# An antibody Fv against a DUF4926 protein

The target was a DUF4926 domain-containing protein from Bacillota, and the sequence used may represent a single domain of it.

Target sequence: MKFKEFDTVKILANFTDDGVYEGEIGTILLAYTEPSEAYEIEVNNEDGTQKAQIVALPDQLELLRSSASIQSDVPDI

Starting antibody Fv: VH: EVQLQQSGAELVRPGASVKLSCTASGFTDTKYFMHWVKQRPEQGLEWIGRIFVLRGLTRYAPKFQDKATITADTSSNTAYLQLSSLTSEDTAVYYCTRRPRGHYSLLAYWGQGTTLTVSS VL: DIQMTQTTSSLSASLGDRVTISCRASQDLGGLLNWYQQKPDGTVKLLIYYTNKLQSGVPSRFSGSGSGTDYSLTISNLEQEDIATYFCQQFRKIPLTFGGGTKVEIK

Here is the predicted structure of the unmutated complex.
């Protein structure tokens, strides 16, 4: 799997029916293997309420922050 | 395998509210969706909405936005469908259904259905 | 909303027949089309997902095909236990929507 649950990702494609556009930031809620590798993404409004929830393919996403790096931040400082 | 057990039949009056339940067995995580579906003979099957149980995040079909409230109690593995301001149009069988783990495009597990009758 | 149409509401066939049930969508589904069986007692079972993927435990006499807006379910050798109503359902976008159903009876 290219991404993990609760990773922060940049959306690289338009999801026009959901009002989500290239460049928006989301959080992975679930990873799927069927029918193909895909991810459930939560996109929030500025006030923290949910704007949309989409299913995106791996090539439609770019990792911005790993959930694992949050768990291990500042091990050397 | 997941088993979904729904609450029993309800007979209620117009204007009342009702809360239907769906209890799951055979799984232990909270990272799943529970969906609710309405069936009337003349209207077929209608998707009401879903809840992502871990976060309590809900989505509703527009038709049900002001009719239905979906909630979940993770401690009892139970999802709920509350229907308000009941009318004869709410007389139907209601199913809970969920996706299998790791799938995004199907509903594999179905409850047995709960019959709701709204009668004046 | 995506409208799902099953133009045949009921059909009768003999045991052993090949039965095909059609489903049409108002928009391209990209293959995100499922088939469900509902027995007379109300029990609902997933048969086929993503156009042609057979759900675990479903007999191989069931198969699905199609693309775009046109899909079908085939029962290659109709058996007594296949008396049921069959629904197509799109999973392309919310709200999820179902076809009106096709009731299959043995004559």
């Amino acid at each position: 799997m290219k991404f993990k649950e609760f990773d922060t990702v940049k959306i690289l494609a338009n999801f026009t029916d959901d009002g989500v556009y290239e460049g928006e930031i989301g959080t992975i809620l679930l990873a799927y293997t069927e029918p193909s590798e895909a991810y459930e993404i939560e996109v929030n409004n500025e006030d923290g309420t949910q704007k949309a929830q989409i299913v995106a393919l791996p090539d439609q996403l770019e990792l911005l922050r790993s959930s694992a790096s949050i768990q291990s931040d500042v091990p050397d400082i | 395998e997941v088993q979904l057990q729904q609450s029993g039949a309800e007979l209620v009056r117009p204007g009342a509210s009702v809360k239907l339940s769906c209890t799951a067995s055979g799984f232990t995580d909270t990272k799943y969706f529970m969906h609710w579906v309405k069936q009337r003979p003349e209207q077929g099957l209608e998707w009401i909405g879903r809840i992502f149980v871990l976060r309590g995040l809900t989505r509703y079909a527009p038709k049900f936005q002001d009719k239905a409230t979906i909630t979940a109690d993770t401690s009892s593995n139970t999802a709920y469908l509350q229907l308000s301001s009941l009318t004869s149009e709410d007389t139907a069988v209601y199913y809970c259904t969920r996706r299998p783990r790791g799938h995004y495009s199907l509903l594999a597990y179905w409850g047995q259905g709960t019959t709701l009758t709204v009668s004046s | 909303d995506i409208q799902m149409t099953q133009t045949t509401s009921s059909l009768s066939a003999s045991l052993g027949d090949r039965v095909t049930i059609s489903c049409r969508a108002s928009q391209d589904l990209g293959g995100l089309l499922n088939w469900y069986q509902q027995k007379p007692d109300g029990t609902v079972k997933l048969l086929i997902y993503y156009t042609n993927k057979l759900q675990s435990g479903v007999p191989s006499r069931f198969s699905g095909s199609g693309s775009g807006t046109d899909y079908s379910l085939t029962i290659s050798n109709l058996e007594q236990e296949d008396i049921a109503t069959y629904f197509c359902q799109q999973f392309r976008k919310i709200p999820l929507t179902f076809g009106g159903g096709t009731k299959v009876e043995i004559k």

The site lay across the target's strands and neighbouring loops. It combined nonpolar and aromatic residues, including Phe6, Leu29, Leu30, Tyr32 and Pro35, with acidic ones such as Glu5, Asp17, Glu34, Glu40 and Glu42. Numbering here is sequential along each chain and follows no antibody convention. All structures and outcomes were computed predictions, untested by experiment.

## 1. Heavy-chain L57R + light-chain Y50M

The variant with heavy-chain L57R + light-chain Y50M was predicted to bind less tightly than the starting design. Heavy-chain Leu57 had rested against target Gln50, and light-chain Tyr50 against target Pro35. Disturbed packing at either spot could have been responsible, but the variant could not be placed reliably.

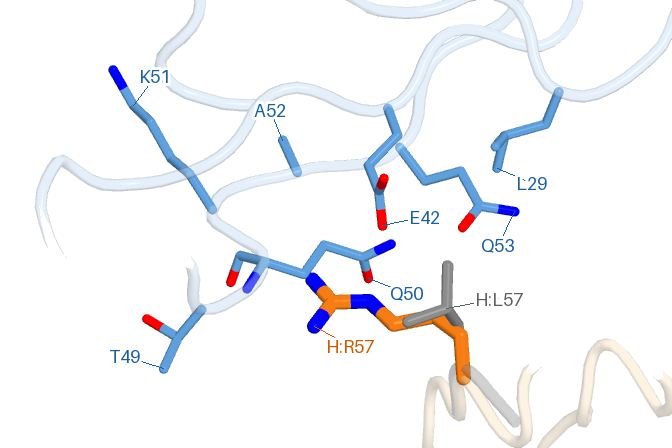
Heavy-chain L57R is overlaid on the earlier pose, with the old side chain gray, the new one orange and target residues, including Leu29, Glu42 and Gln50, blue. The close-ups each come from a single predicted structure, whose polar contacts are dashed; the text counts only contacts that most of the models share.

## 2. Heavy-chain H103S + light-chain K93F

Incorporating heavy-chain H103S + light-chain K93F sharply reduced predicted affinity. Heavy-chain His103 had packed against target Glu34, while light-chain Lys93 formed a salt bridge with target Asp17. No dependable pose emerged, although serine offers less packing surface and phenylalanine cannot form a salt bridge.

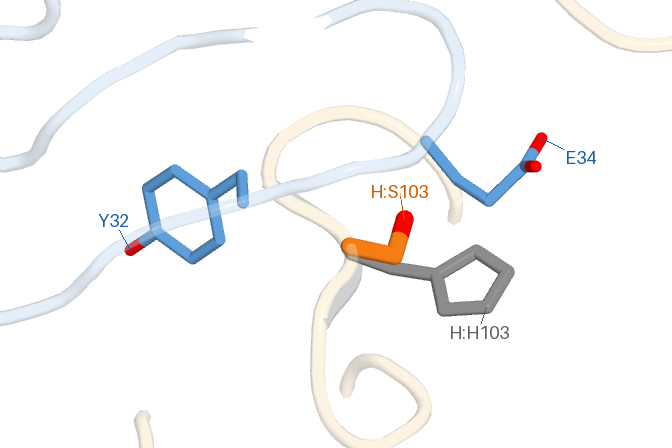
Heavy-chain H103S is shown with target Tyr32 and Glu34.

## 3. Heavy-chain R50H + light-chain Y49L

With heavy-chain R50H + light-chain Y49L, computed affinity was lowered. Heavy-chain Arg50 had paired with target Glu40, whereas light-chain Tyr49 only grazed target Glu34. Histidine, shorter and mostly neutral, would probably replace that ion pair poorly, but the new pose was uncertain and neither mutation was tested alone.

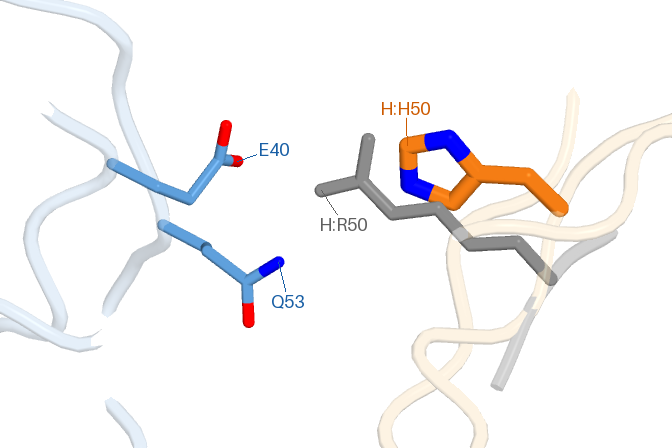
Heavy-chain R50H is shown with target Glu40 and Gln53.

## 4. Heavy-chain F52V

Modelling suggested that heavy-chain F52V cost the binder much of its affinity. The phenylalanine had covered target Leu29 and Leu30. The variant's geometry was unresolved, but valine, though also hydrophobic, was probably too short to cover these strand residues.

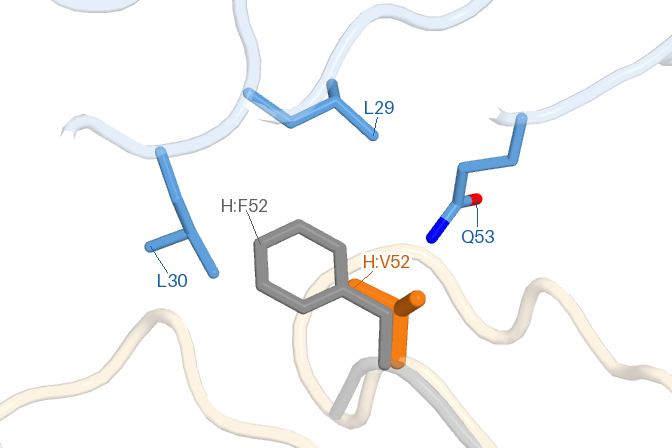
Heavy-chain F52V is overlaid on the earlier pose beside target Leu29, Leu30 and Gln53.

## 5. Heavy-chain Y104P

Heavy-chain Y104P gave a large loss in predicted affinity. The tyrosine had contacted target Tyr32, Glu34, Pro35, Ala38 and Val55, with a hydrogen bond to Ser36 and a backbone-to-backbone bond with Glu34. Proline lacks an amide hydrogen and constrains the chain, so it may have disrupted both backbone pairing and packing. No reliable pose was available to confirm this.

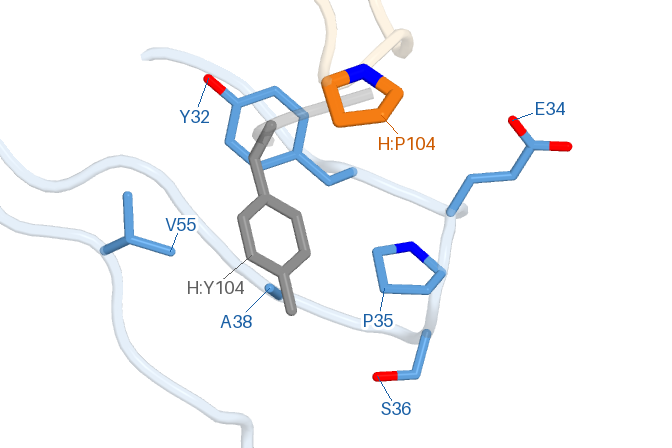
Heavy-chain Y104P is shown with target Tyr32, Glu34, Pro35 and Ser36.

## 6. Heavy-chain K31R

Carrying heavy-chain K31R, the binder was expected to bind much as before. Arginine gave up lysine's packing against target Glu5 but kept the salt bridge, suggesting that charge was the useful feature. The starting design remained the best design so far.

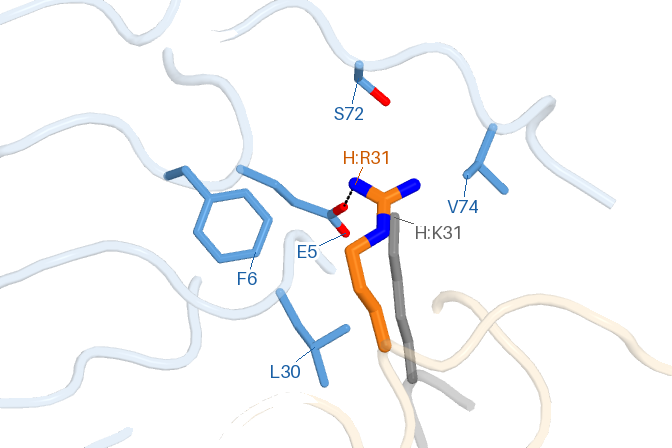
Heavy-chain K31R is shown with target Glu5, Phe6 and Leu30.

## 7. Heavy-chain R99Q + G102T

The heavy-chain R99Q + G102T variant was predicted to bind more tightly, and both mutations were carried forward. Heavy-chain Arg99 had bonded to target Tyr32 and Glu40, whereas glutamine only brushed Tyr32. Heavy-chain Thr102 kept glycine's backbone hydrogen bonds with target Thr33 and Glu34, and heavy-chain Arg101 gained a salt bridge to target Glu5. A more favourable loop arrangement may have outweighed the lost Glu40 salt bridge, though neither mutation could be credited separately.

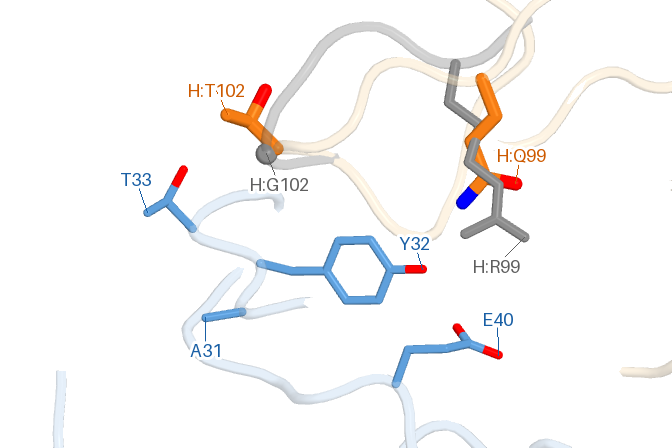
Heavy-chain R99Q + G102T is shown with target Ala31, Tyr32, Thr33 and Glu40.

## 8. Light-chain L32F

Incorporating light-chain L32F boosted predicted affinity, and the mutation was kept. Leucine had scarcely reached target Pro35, but phenylalanine packed against it. Aromatic faces pair well with proline rings, which plausibly explained the gain.

In the heavy chain, Leu54 gained contact with target Phe6, while Thr58 and Gln99 gained hydrogen bonds to target Gln53 and Tyr32, respectively. Heavy-chain Tyr104 lost its packing against target Glu34 and Pro35 and its bond to Ser36.

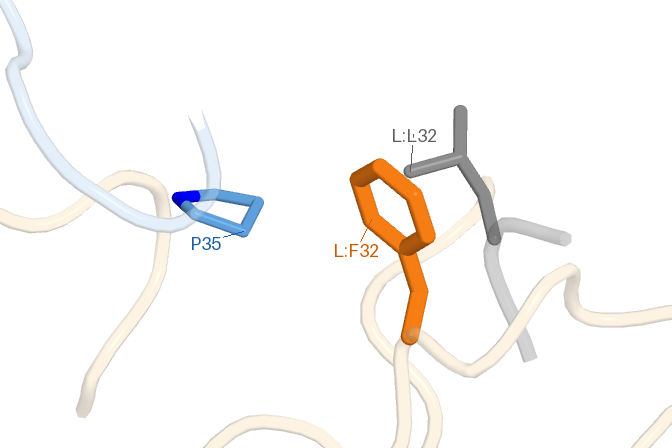
Light-chain L32F is shown with target Pro35.

## 9. Heavy-chain K31R + Y104I

With heavy-chain K31R + Y104I, computed affinity was raised, and this variant became the best design so far. Heavy-chain Arg31 kept the salt bridge to target Glu5 without lysine's contact with Phe6. Heavy-chain Ile104 preserved packing against target Tyr32 and the backbone bond with Glu34, while exchanging Val55 for Pro35.

Light-chain Lys93 regained its salt bridge to target Asp17, although some packing and a backbone bond were lost elsewhere. The earlier neutrality of K31R pointed to Y104I as the likelier contributor, but that comparison came from a different background.

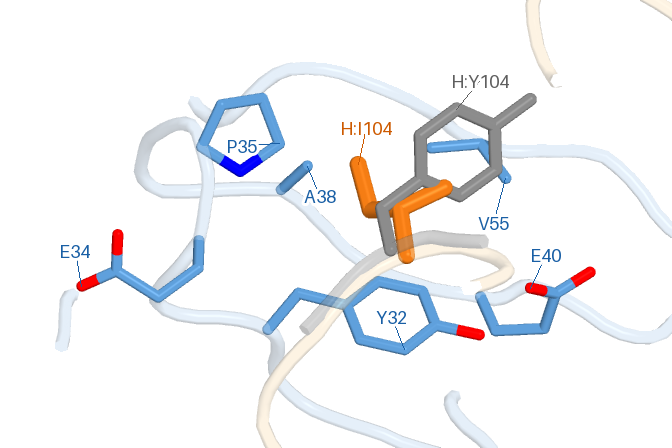
Heavy-chain Y104I is shown with target Tyr32, Glu34, Pro35 and Val55.

## 10. Heavy-chain D29L + T58E

Modelling suggested that, upon heavy-chain D29L + T58E, affinity fell steeply. Heavy-chain Asp29 had lain near the like-charged target Asp76, and heavy-chain Thr58 had made backbone hydrogen bonds to target Gln50 and Gln53. The new glutamate may have suited this acidic surface poorly, but without a trustworthy pose the cause stayed open.

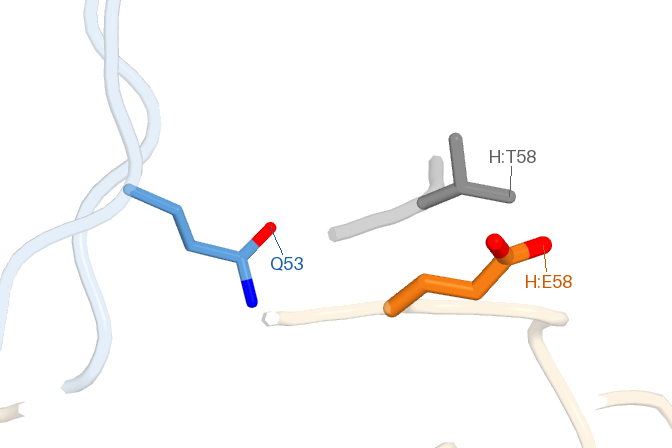
Heavy-chain T58E is shown with target Gln53.

## 11. Heavy-chain R50N + T102V

Heavy-chain R50N + T102V gave a loss in predicted affinity. Heavy-chain Arg50 had engaged target Glu40 and Gln53, whereas asparagine made no lasting contact. Heavy-chain Val102 preserved the backbone bonds with target Thr33 and Glu34. Heavy-chain Arg59 switched from target Asp18 to Glu40, apparently without making up the deficit. The contacts implicated the missing arginine, though valine could also have contributed.

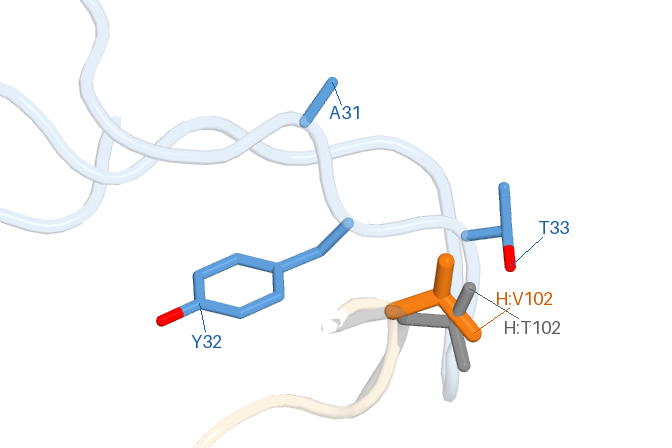
Heavy-chain T102V is shown with target Ala31, Tyr32 and Thr33.

## 12. Heavy-chain R31I + R50Y

Carrying heavy-chain R31I + R50Y, the binder was expected to bind far less readily. The isoleucine merely grazed target Leu30, and the tyrosine kept a hydrogen bond to target Gln53. The arginines' salt bridges to target Glu5 and Glu40 were gone, suggesting that neutral contacts could not replace charge pairing here.

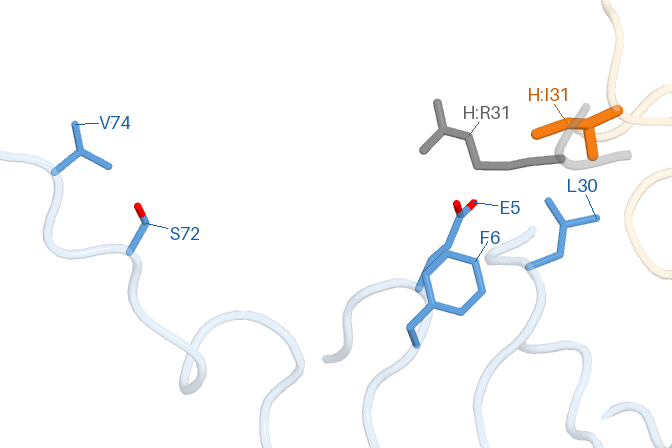
Heavy-chain R31I is shown with target Glu5, Phe6 and Leu30.

## 13. Heavy-chain R101Y + light-chain Y49A

The variant with heavy-chain R101Y + light-chain Y49A was predicted to bind less tightly than the best design so far. Heavy-chain Arg101 had bridged target Glu5 and Asp76 and lain against Leu30, while tyrosine only skimmed Leu30, Ala31 and Tyr32. Light-chain Tyr49, a framework residue, by now packed against target Glu34 and Pro35 and bonded to the Glu34 backbone, and alanine kept none of this. Either loss could have mattered.

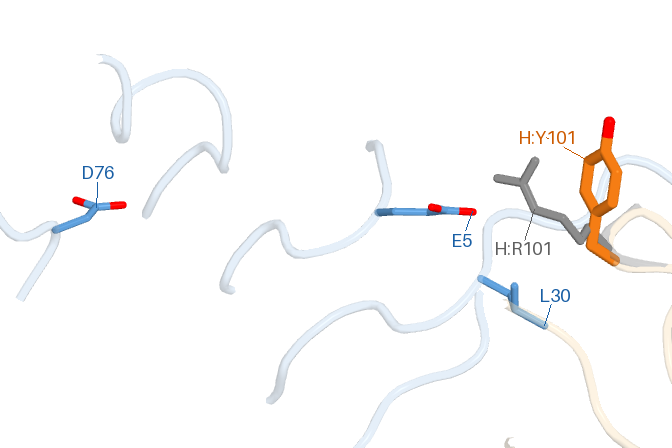
Heavy-chain R101Y is shown with target Glu5, Leu30 and Asp76.

## 14. Heavy-chain F27L + F33W

Incorporating heavy-chain F27L + F33W left predicted affinity about the same, and the pair was not kept. Heavy-chain position 27 lost only a marginal contact with target Ile77. Heavy-chain Phe33 had packed against target Leu30 and Glu40, whereas tryptophan lay against Glu40 and Gln53 and hydrogen-bonded to Tyr32 and Glu40. These gains may have been offset when heavy-chain Arg59 lost its bond to target Gln53 and light-chain Lys93 its bridge to target Asp17.

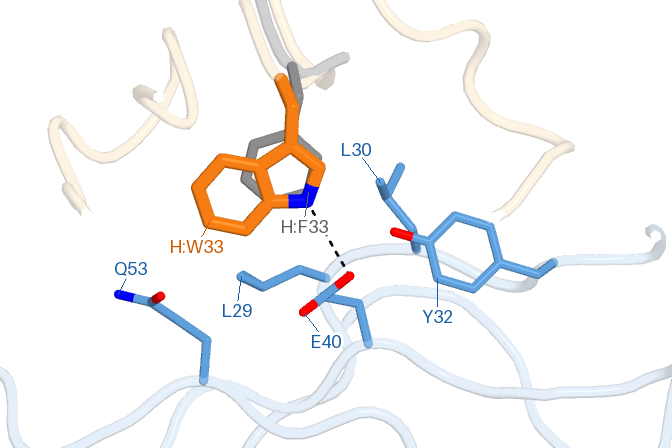
Heavy-chain F33W is shown with target Leu30, Tyr32, Glu40 and Gln53.

## 15. Heavy-chain F33A

With heavy-chain F33A, computed affinity was greatly lowered. Alanine maintained neither of the ring's contacts with target Leu30 and Glu40. Heavy-chain Phe52 traded target Leu29 for Glu40 and Gln53, and heavy-chain Arg50 and Thr58 lost their hydrogen bonds to Gln53. The ring thus appeared both to fill space and to support its neighbours.

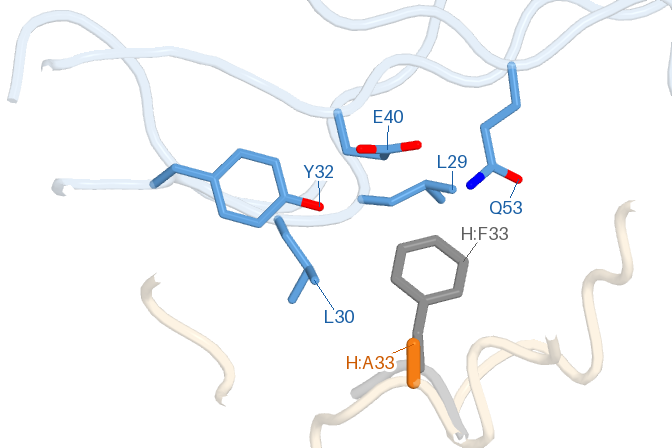
Heavy-chain F33A is shown with target Leu29, Leu30, Glu40 and Gln53.

## 16. Heavy-chain R55Y + light-chain F32W

Modelling suggested that heavy-chain R55Y + light-chain F32W weakened binding severely. The tyrosine replaced a salt bridge to target Glu42 with packing against Phe6 and Leu29. The tryptophan still met target Pro35, but light-chain Tyr49 lost its hold on target Glu34 and Pro35. Lost charge, crowding by the larger ring, or both could have been responsible.

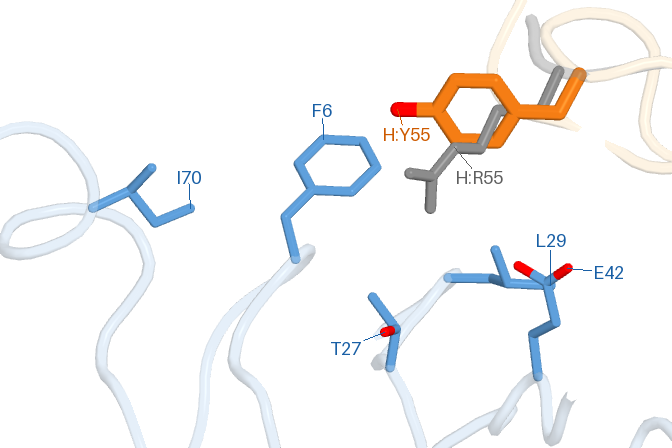
Heavy-chain R55Y is shown with target Phe6, Leu29 and Glu42.

## 17. Heavy-chain D29I + R55L

Heavy-chain D29I + R55L gave a large loss in predicted affinity. Isoleucine removed a negative charge near target Asp76, but leucine could not reproduce arginine's salt bridge to target Glu42. That missing bridge was a plausible cause, although the variant found no well-defined binding mode.

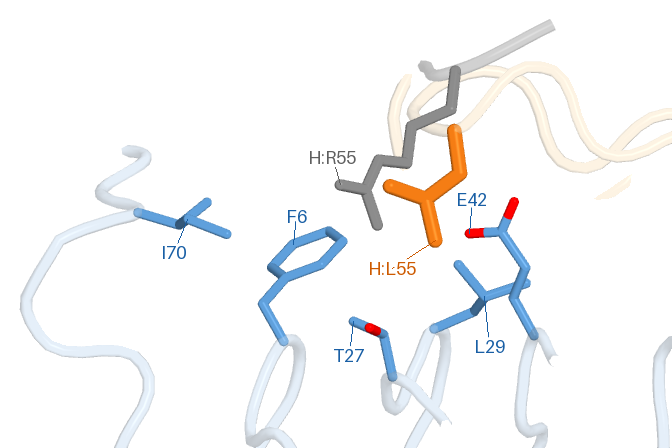
Heavy-chain R55L is overlaid on the earlier pose beside target Phe6, Leu29 and Glu42.

## 18. Heavy-chain T28I + D29F

Carrying heavy-chain T28I + D29F, the binder was expected to bind much less readily. Heavy-chain Thr28 had made no persistent contact, and heavy-chain Asp29 had seemed unfavourably close to target Asp76. These contacts did not explain the result, and the new complex could not be modelled with confidence.

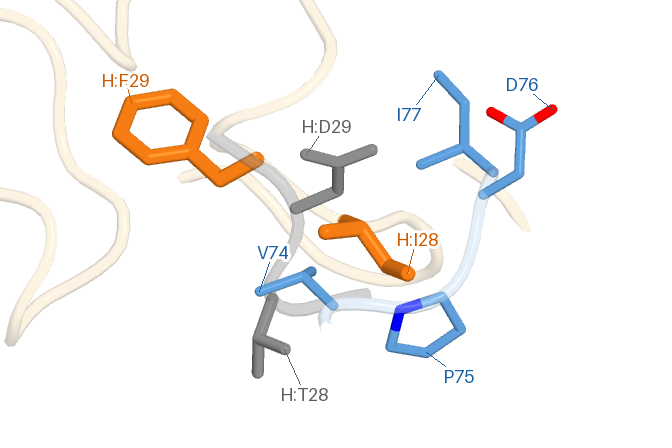
Heavy-chain T28I + D29F is overlaid on the earlier pose beside target Val74, Pro75, Asp76 and Ile77.

## The final design and the target's preferences

The best design overall came from trial 9 and carried heavy-chain K31R + R99Q + G102T + Y104I with light-chain L32F. It was predicted to bind far better than the start, through a confidently modelled interface.

Final design: VH: EVQLQQSGAELVRPGASVKLSCTASGFTDTRYFMHWVKQRPEQGLEWIGRIFVLRGLTRYAPKFQDKATITADTSSNTAYLQLSSLTSEDTAVYYCTRQPRTHISLLAYWGQGTTLTVSS VL: DIQMTQTTSSLSASLGDRVTISCRASQDLGGFLNWYQQKPDGTVKLLIYYTNKLQSGVPSRFSGSGSGTDYSLTISNLEQEDIATYFCQQFRKIPLTFGGGTKVEIK

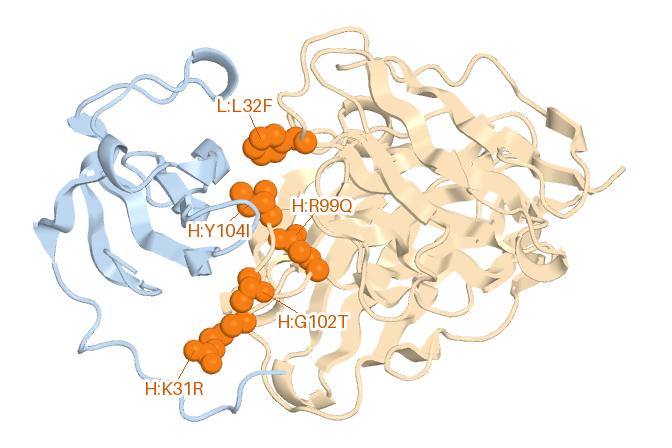
The whole final complex is shown with the target pale blue, the binder pale orange and the side chains that differ from the start as orange spheres.

The predictions favoured aromatic packing supported by positive charge. Heavy-chain Phe33 and Phe52 covered the target's Leu29 and Leu30 patch, and shrinking either was very costly, while tryptophan at 33 was tolerated in a paired mutation. Heavy-chain arginines at 31 and 101 met target Glu5, and those at 50 and 55 met Glu40 and Glu42. Heavy-chain Arg59 and light-chain Lys93 matched target Asp18 and Asp17. The evidence for keeping such charges came from paired mutations, and heavy-chain Arg99 showed that not every salt bridge was needed.

Along the target loop from Thr33 to Pro35, the predictions favoured backbone pairing through heavy-chain Thr102 and Ile104, with that isoleucine and light-chain Phe32, Tyr49 and Tyr50 gathered around the proline. They argued against proline at heavy-chain 104, small side chains at heavy-chain 33 and 52, and neutral replacements for heavy-chain Arg50 and Arg55. They also counselled caution at heavy-chain Asp29: despite its apparent charge conflict, every paired mutation that made it hydrophobic was predicted to bind far worse.